Substitutions in a minibinder against a bacterial acetyltransferase

Target, a bacterial acetyltransferase: MNDLTCTIPVLETERLILSAHRKTDHKDVAALWADRTVTHYIMAGQRSTSRDSWMRMLSYLGLWPLLGYGYWAVRDKRTGRYMGDIGFADFYRELDTDISQYPEAGWVFAPWAQGQGYAGEALDAILSWLKNVRGINECVCIISPDNQPSVNLAERHGFRQKEILGMDYKSVILYHLTID

Starting binder: RKFTPEEREHIEALNLLSDLVNRLDAADDDDRAFYEAAIDAVLEHLERNAKKYGPSALRVVRRYRRRR

A model of the two together, with the target as the first chain:
């Protein structure tokens, strides 16, 4: 699967286009990851620099040829406006349990895009793609216990709590999903 | 999502451990022994309660001890 010429798929939903990150997304990705409310639950509140966000975009693109899955930029179908990132990765986390056998789902959405069902719509699309195109029917996600919106989103999509773990000793919840 | 009392204890112990490790990493030589002792107490708590917290509690303890 790790074809160096692989094309990152484009997914279309009712309201969204999910497509590859482009160089021109850097400003919007940097703004997203510099937002204190966005980073509150993810980076222990640590905001990303513009360079951190550039490196993040490069890593998102690098997942695809190495893993055969990766991250998409989430865009409003009508306006093209960037609203967040969603996808599957292997981040080589040093956890107290080995999750490397499963794609790790993750999502980050801009504050203006929250509370409108966009994350759920995007998650439905990527889970369907993972199963129907890649033939992979299991994935995990890792969520801070105080990130109630993400906990609710995961649980609504059938993710079930598997374990409480320490990630750099700090508590996180490991969730697992079998995609039906 | 509601956590059980046992889950809350586990979460709180891990978060305390994380905070103490960060404080130790930033500490002057004079303060290191205090933070090391506090960390040891949390690790002992995790070990003592591993049956109700699950195997990840022991894995966290072993991970810390291998690094120190």
């Amino acid at each position: 699967m790790n074809d160096l010429t692989c094309t990152i798929p484009v997914l279309e939903t009712e309201r969204l286009i999910l497509s590859a990150h482009r160089k021109t997304d850097h400003k919007d990705v940097a703004a997203l990851w510099a937002d204190r409310t966005v980073t509150h639950y993810i980076m222990a509140g640590q905001r990303s620099t513009s360079r951190d966000s550039w490196m993040r975009m490069l890593s998102y693109l690098g997942l695809w040829p190495l893993l055969g899955y990766g991250y998409w930029a989430v865009r409003d179908k009508r306006t093209g406006r960037y609203m967040g990132d969603i996808g599957f990765a292997d981040f080589y986390r040093e956890l107290d349990t080995d999750i490397s056998q499963y794609p790790e789902a993750g999502w980050v959405f801009a504050p203006w895009a929250q509370g409108q069902g966009y994350a759920g719509e995007a998650l439905d699309a990527i889970l369907s793609w993972l199963k129907n195109v890649r033939g992979i029917n299991e994935c995990v996600c890792i969520i801070s216990p105080d990130n109630q919106p993400s906990v609710n989103l995961a649980e609504r999509h059938g993710f079930r709590q598997k374990e409480i773990l320490g990630m750099d000793y700090k508590s996180v919840i490991l969730y697992h999903l079998t995609i039906d | 999502r509601k956590f059980t009392p046992e889950e809350r204890e586990h979460i709180e112990a891990l978060n305390l451990l994380s905070d103490l490790v960060n404080r130790l990493d930033a500490a002057d030589d004079d303060d290191r022994a205090f933070y090391e002792a506090a960390i040891d107490a949390v690790l002992e708590h995790l070990e003592r309660n591993a049956k109700k917290y699950g195997p990840s509690a022991l894995r966290v303890v072993r991970r810390y001890r291998r690094r120190r």

Every structure and binding outcome described here was computed, and none was measured.

Trial 1. Leu17Phe + Arg59Ile + Tyr64Trp appeared to compromise predicted binding severely. In the starting binder, Leu17 and Tyr64 lay against target Tyr169, while Arg59 formed a salt bridge with target Glu163 and a hydrogen bond to the Asp96 backbone. The variant could not be placed reliably. Isoleucine cannot supply those polar contacts, and larger rings may have crowded Tyr169, but the causes could not be separated.

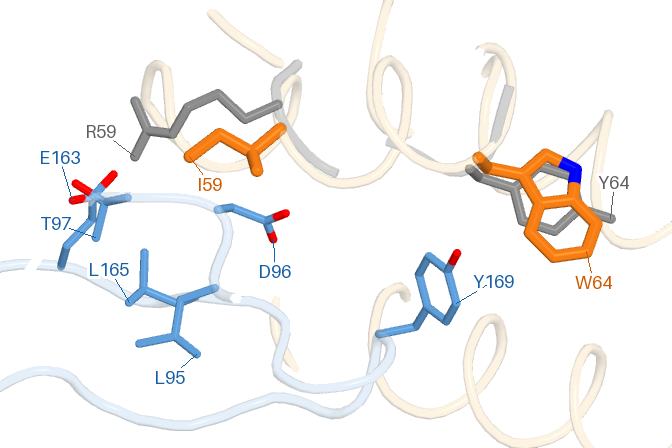
Arg59Ile and Tyr64Trp overlaid on the parent pose near target Asp96, Glu163 and Tyr169, with old side chains gray, new ones orange and target residues blue. These views use one predicted model apiece and draw its polar contacts as dashes; some don't hold up in repeat predictions, and the text doesn't count them.

Trial 2. The predicted outcome of His10Val + Ile11Val + Arg63Lys was a large loss of binding. Binder His10 and Ile11 had both covered target Ile164, with Ile11 also reaching Pro145 and Ser171, and Arg63 had paired with target Glu94 and Asp96. No dependable pose emerged. Two smaller valines may have left that patch underfilled, and valine also suits a helix poorly.

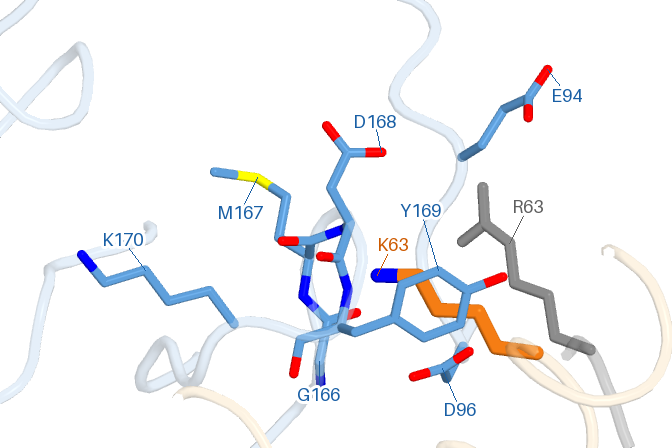
Arg63Lys overlaid on the parent pose near target Glu94, Asp96 and Tyr169.

Trial 3. For Arg63Val, the computed call was weaker binding than the parent sequence. Valine removed the charge and reach that had let this helix 3 residue bridge to target Glu94 and Asp96, and the pose became uncertain. That acidic loop probably prefers a long, positive partner.

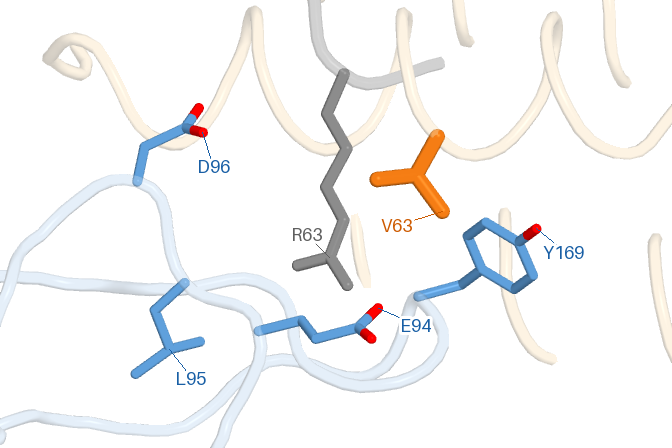
Arg63Val beside target Glu94, Leu95, Asp96 and Tyr169.

Trial 4. Phe3Tyr + Ile11Arg + Asn15Glu was predicted to weaken binding greatly. Binder Phe3 had rested on target Pro145 and Ile173, and Asn15 had hydrogen-bonded to the backbone and side chain of target Ser171. The variant had no trustworthy pose. A charge in place of the well-packed Ile11 was a plausible culprit, though it was not isolated.

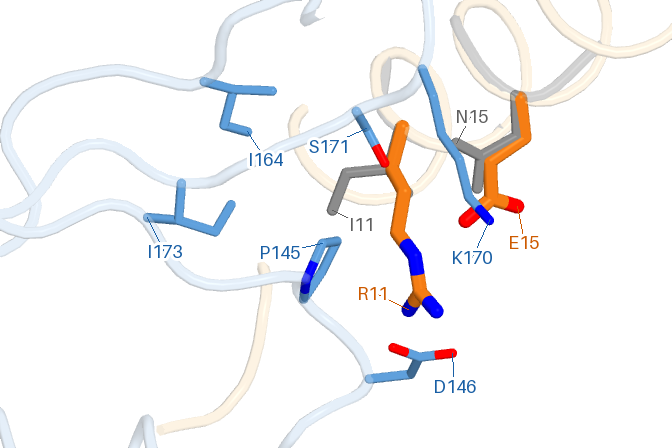
Ile11Arg and Asn15Glu overlaid on the parent pose near target Pro145, Ile164, Lys170 and Ser171.

Trial 5. The modelled outcome of Phe3Tyr alone was a gain in binding. The ring, in the binder's N-terminal loop, stayed on target Pro145 and gave up Ile173, but added a hydrogen bond to the Pro145 backbone. An aromatic that also donates a hydrogen bond seemed to suit this spot, which pointed to the other substitutions as the trouble in trial 4. This became the parent sequence.

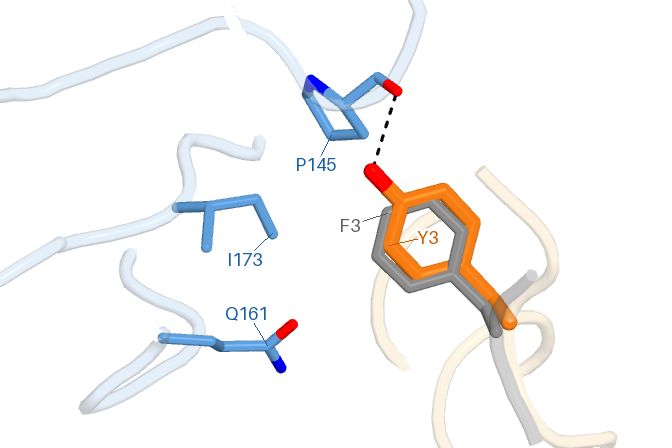
Phe3Tyr beside target Pro145, Gln161 and Ile173.

Trial 6. For Tyr3Glu + Asn15Gly + Arg63Glu, the call was far weaker predicted binding, and no reliable pose was found. The binder lost its ring on target Pro145 and the side chain that bonded to Ser171. It also gained a negative charge where Arg63 had touched the target's acidic Glu94. Any of these could have contributed.

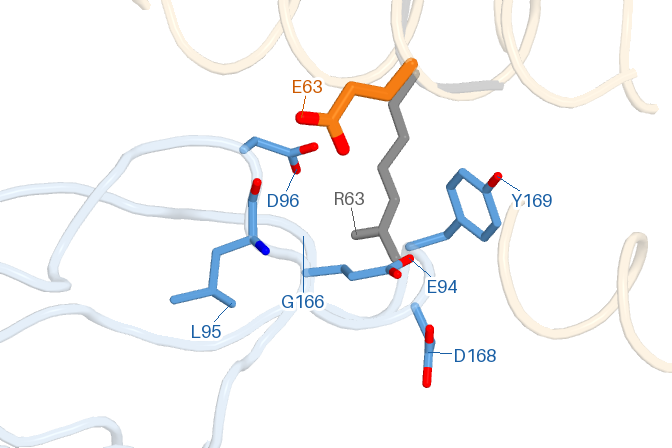
Arg63Glu overlaid on the parent pose near target Glu94, Asp96 and Asp168.

Trial 7. Ile11Lys appeared to damage predicted binding badly. Binder Ile11 had nestled among target Pro145, Ile164 and Ser171, and lysine there left the complex without a dependable pose. This single substitution suggested that the largely nonpolar site cannot accommodate a charge, consistent with Ile11Arg in trial 4.

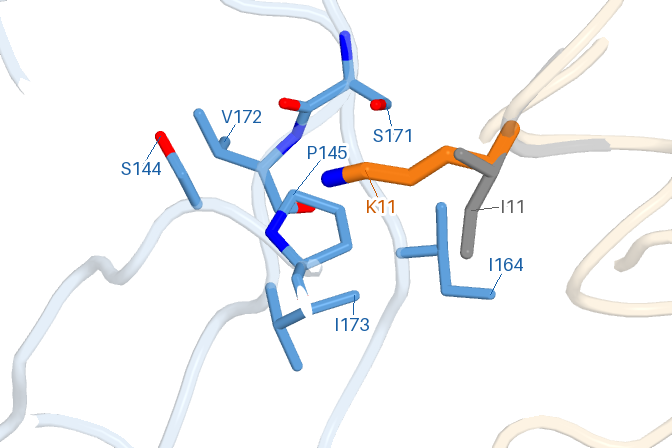
Ile11Lys overlaid on the parent pose near target Pro145, Ile164, Ser171 and Ile173.

Trial 8. The expected outcome of Ile11Arg + Asn15Asp + Arg63Lys was a steep loss of binding. The parent's contacts from these positions to target Ile164, Ser171 and Glu94 could not be followed, because the variant's placement was uncertain. A positive charge at binder position 11 could have been enough, so little was learned about the other two substitutions.

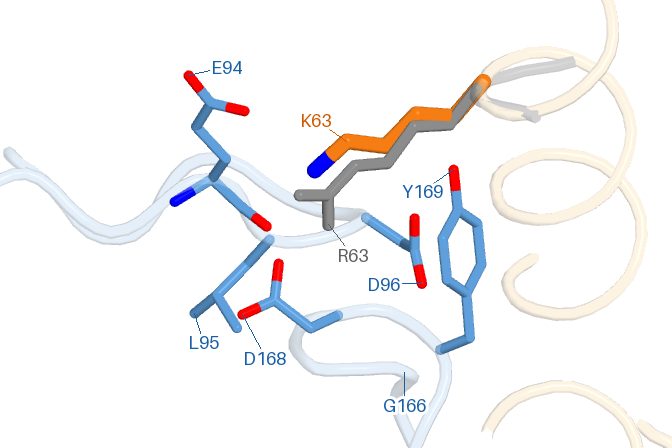
Arg63Lys overlaid on the parent pose near target Glu94, Asp96 and Tyr169.

Trial 9. For Tyr3Trp + His10Gln + Leu14Phe, the computed call was improved binding over the parent sequence. Binder Trp3 kept the hydrogen bond to the target Pro145 backbone and recovered contact with Ile173. Gln10 stayed against target Ile164 and added a hydrogen bond to its backbone. Where Leu14 had reached only target Gly166 and Ser171, Phe14 also covered Ile164 and Leu165, probably because glycine leaves room for a flat ring to lie along the strand. Binder Val60 also shifted from target Asp96 to Tyr169. All three substitutions were carried forward, with the credit undivided.

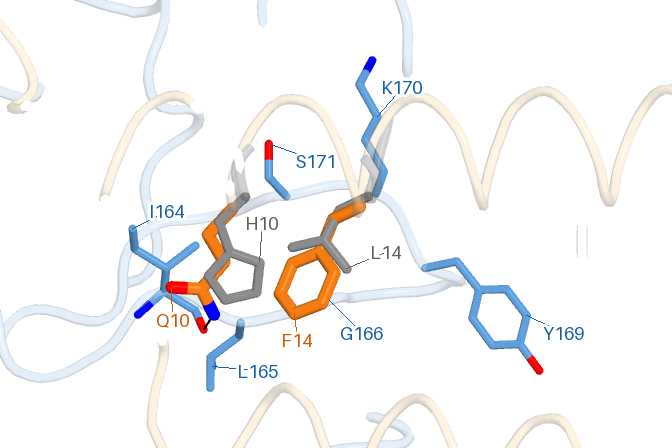
Leu14Phe and His10Gln beside target Ile164, Leu165, Gly166 and Ser171.

Trial 10. Asn15Asp appeared to boost predicted binding. Aspartate, nearly the same shape as asparagine, preserved both hydrogen bonds to target Ser171 and added packing and a salt bridge with Lys170. That charge pair apparently outweighed the loss of hydrogen bonds from binder Ser18 and Arg63 to the target backbone. Asp15 joined the parent sequence, and now looked an unlikely cause of the loss in trial 8.

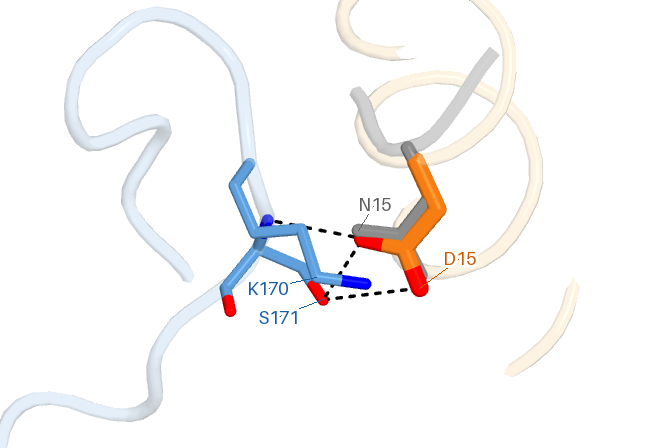
Asn15Asp beside target Lys170 and Ser171.

Trial 11. The predicted outcome of Phe14Leu was a large loss of binding. Leucine retained target Gly166 and Ser171 but no longer reached Ile164 or Leu165. Binder Asp15 also stopped packing against target Lys170, and Val60 left Tyr169. New polar contacts from binder Ser18 and Arg63 evidently did not compensate. This reversal isolated the value of Phe14 in the current parent sequence.

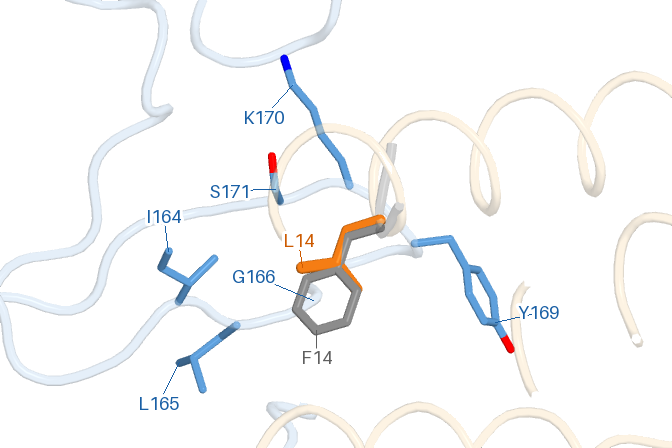
Phe14Leu beside target Ile164, Leu165, Gly166 and Ser171.

Trial 12. For Arg1Gly + Phe34Glu + Arg63Lys, the call was stronger predicted binding. Binder Arg63 had by now only grazed the target, whereas Lys63 formed a salt bridge with target Glu94, hydrogen-bonded to its backbone and lay against Tyr169. Gly1 surrendered Arg1's contacts with target Gln148, Val151, Glu155 and Gln161. Position 34, in binder helix 2, had no stable contact before or after. Lysine offered the most visible explanation, but it was never tested alone. All three entered the parent sequence.

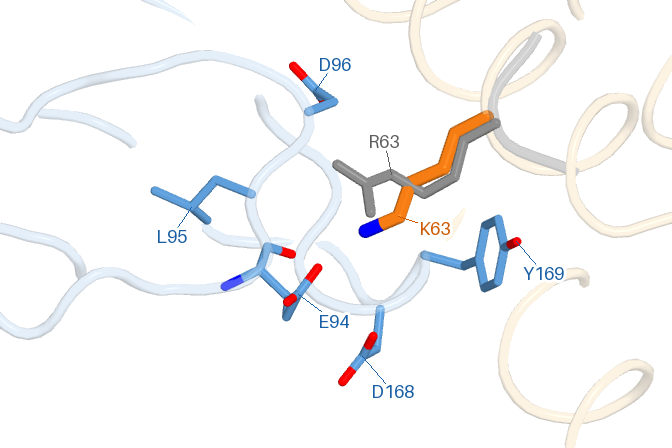
Arg63Lys beside target Glu94, Asp96 and Tyr169.

Trial 13. Ile11Arg + Val21Ser + Arg67Phe appeared to undermine predicted binding heavily, leaving no credible pose. Binder Val21 had supplied nonpolar contact with target Tyr169, which Arg67 only brushed. Serine may have weakened that packing, but the charge again placed at position 11, facing target Pro145 and Ile164, was the likelier cause.

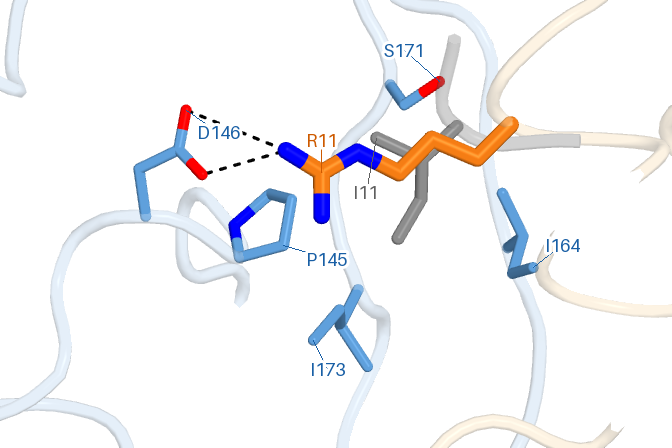
Ile11Arg beside target Pro145, Ile164, Ser171 and Ile173.

Trial 14. The modelled outcome of Phe14Trp was a sharp loss of binding. Tryptophan still touched target Leu165, Gly166 and Ser171 but, like leucine, missed Ile164. Binder Ser56 also lost its packing with target Glu163, and Arg59 lost its salt bridge to it. The larger ring probably fitted the strand poorly and disturbed the seating of helix 3.

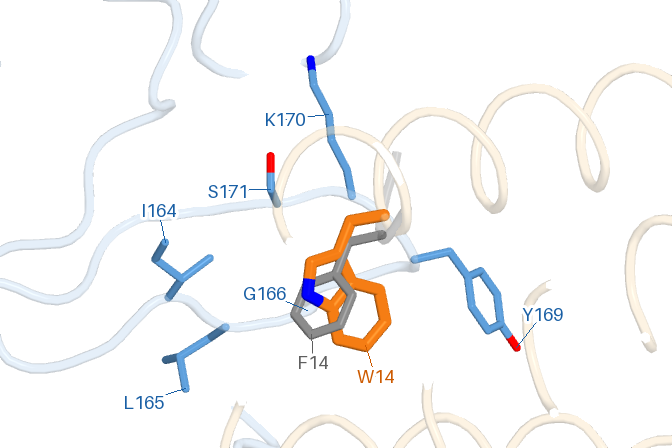
Phe14Trp beside target Ile164, Leu165, Gly166 and Ser171.

Trial 15. For Phe14Tyr + Leu17Glu + Val21Gln, the computed call was much weaker binding than the parent sequence. The variant had no reliable pose. It added a hydroxyl to the ring lying over target Gly166 and replaced two nonpolar neighbors of target Tyr169 with polar ones. Either change could have spoiled the packing.

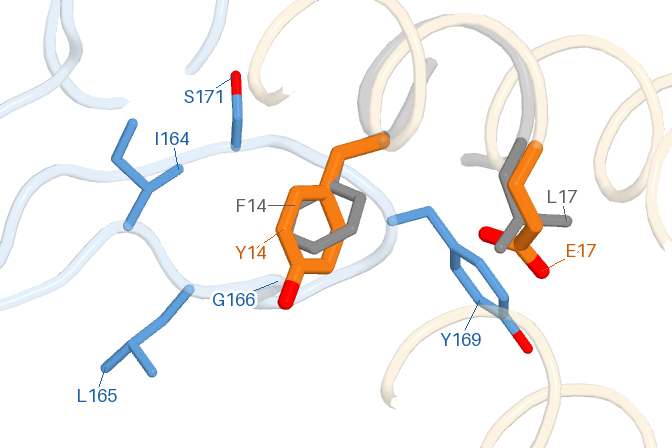
Phe14Tyr and Leu17Glu beside target Ile164, Gly166, Tyr169 and Ser171.

The best design overall came from trial 12. It had a confidently modelled interface and far better predicted binding than the start, from which it differed by Arg1Gly + Phe3Trp + His10Gln + Leu14Phe + Asn15Asp + Phe34Glu + Arg63Lys.

Final binder: GKWTPEEREQIEAFDLLSDLVNRLDAADDDDRAEYEAAIDAVLEHLERNAKKYGPSALRVVRKYRRRR

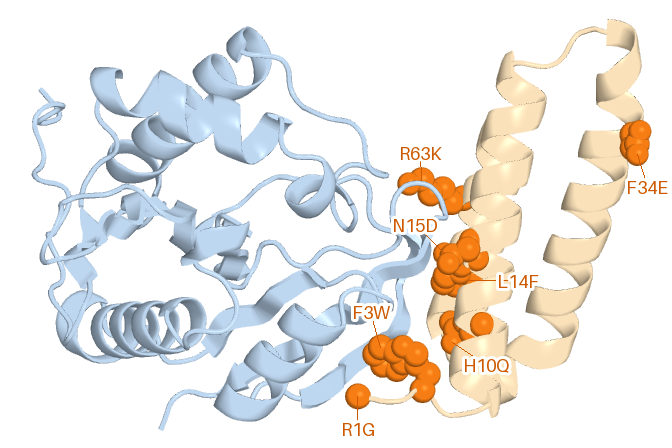
The final complex, with the target pale blue, the binder pale orange and side chains that differ from the start as orange spheres.

For this target, the predictions favored a closely fitted nonpolar core on binder helix 1. That meant isoleucine at 11, between target Pro145 and Ile164, and phenylalanine at 14, across target Ile164 to Gly166. Beside that core, they favored an aromatic hydrogen-bond donor at binder position 3 for target Pro145, and aspartate at 15 for target Lys170 and Ser171.

On helix 3, they favored a long positive side chain at 63 facing target Glu94. The best design also kept Arg59 against target Asp96 and Glu163, and surrounded target Tyr169 with Leu17, Val21 and Tyr64, though none of these was varied alone.

The predictions argued against a positive charge at binder position 11, leucine or tryptophan at 14, and valine at 63. More tentatively, they also argued against polar replacements for the nonpolar residues around target Tyr169.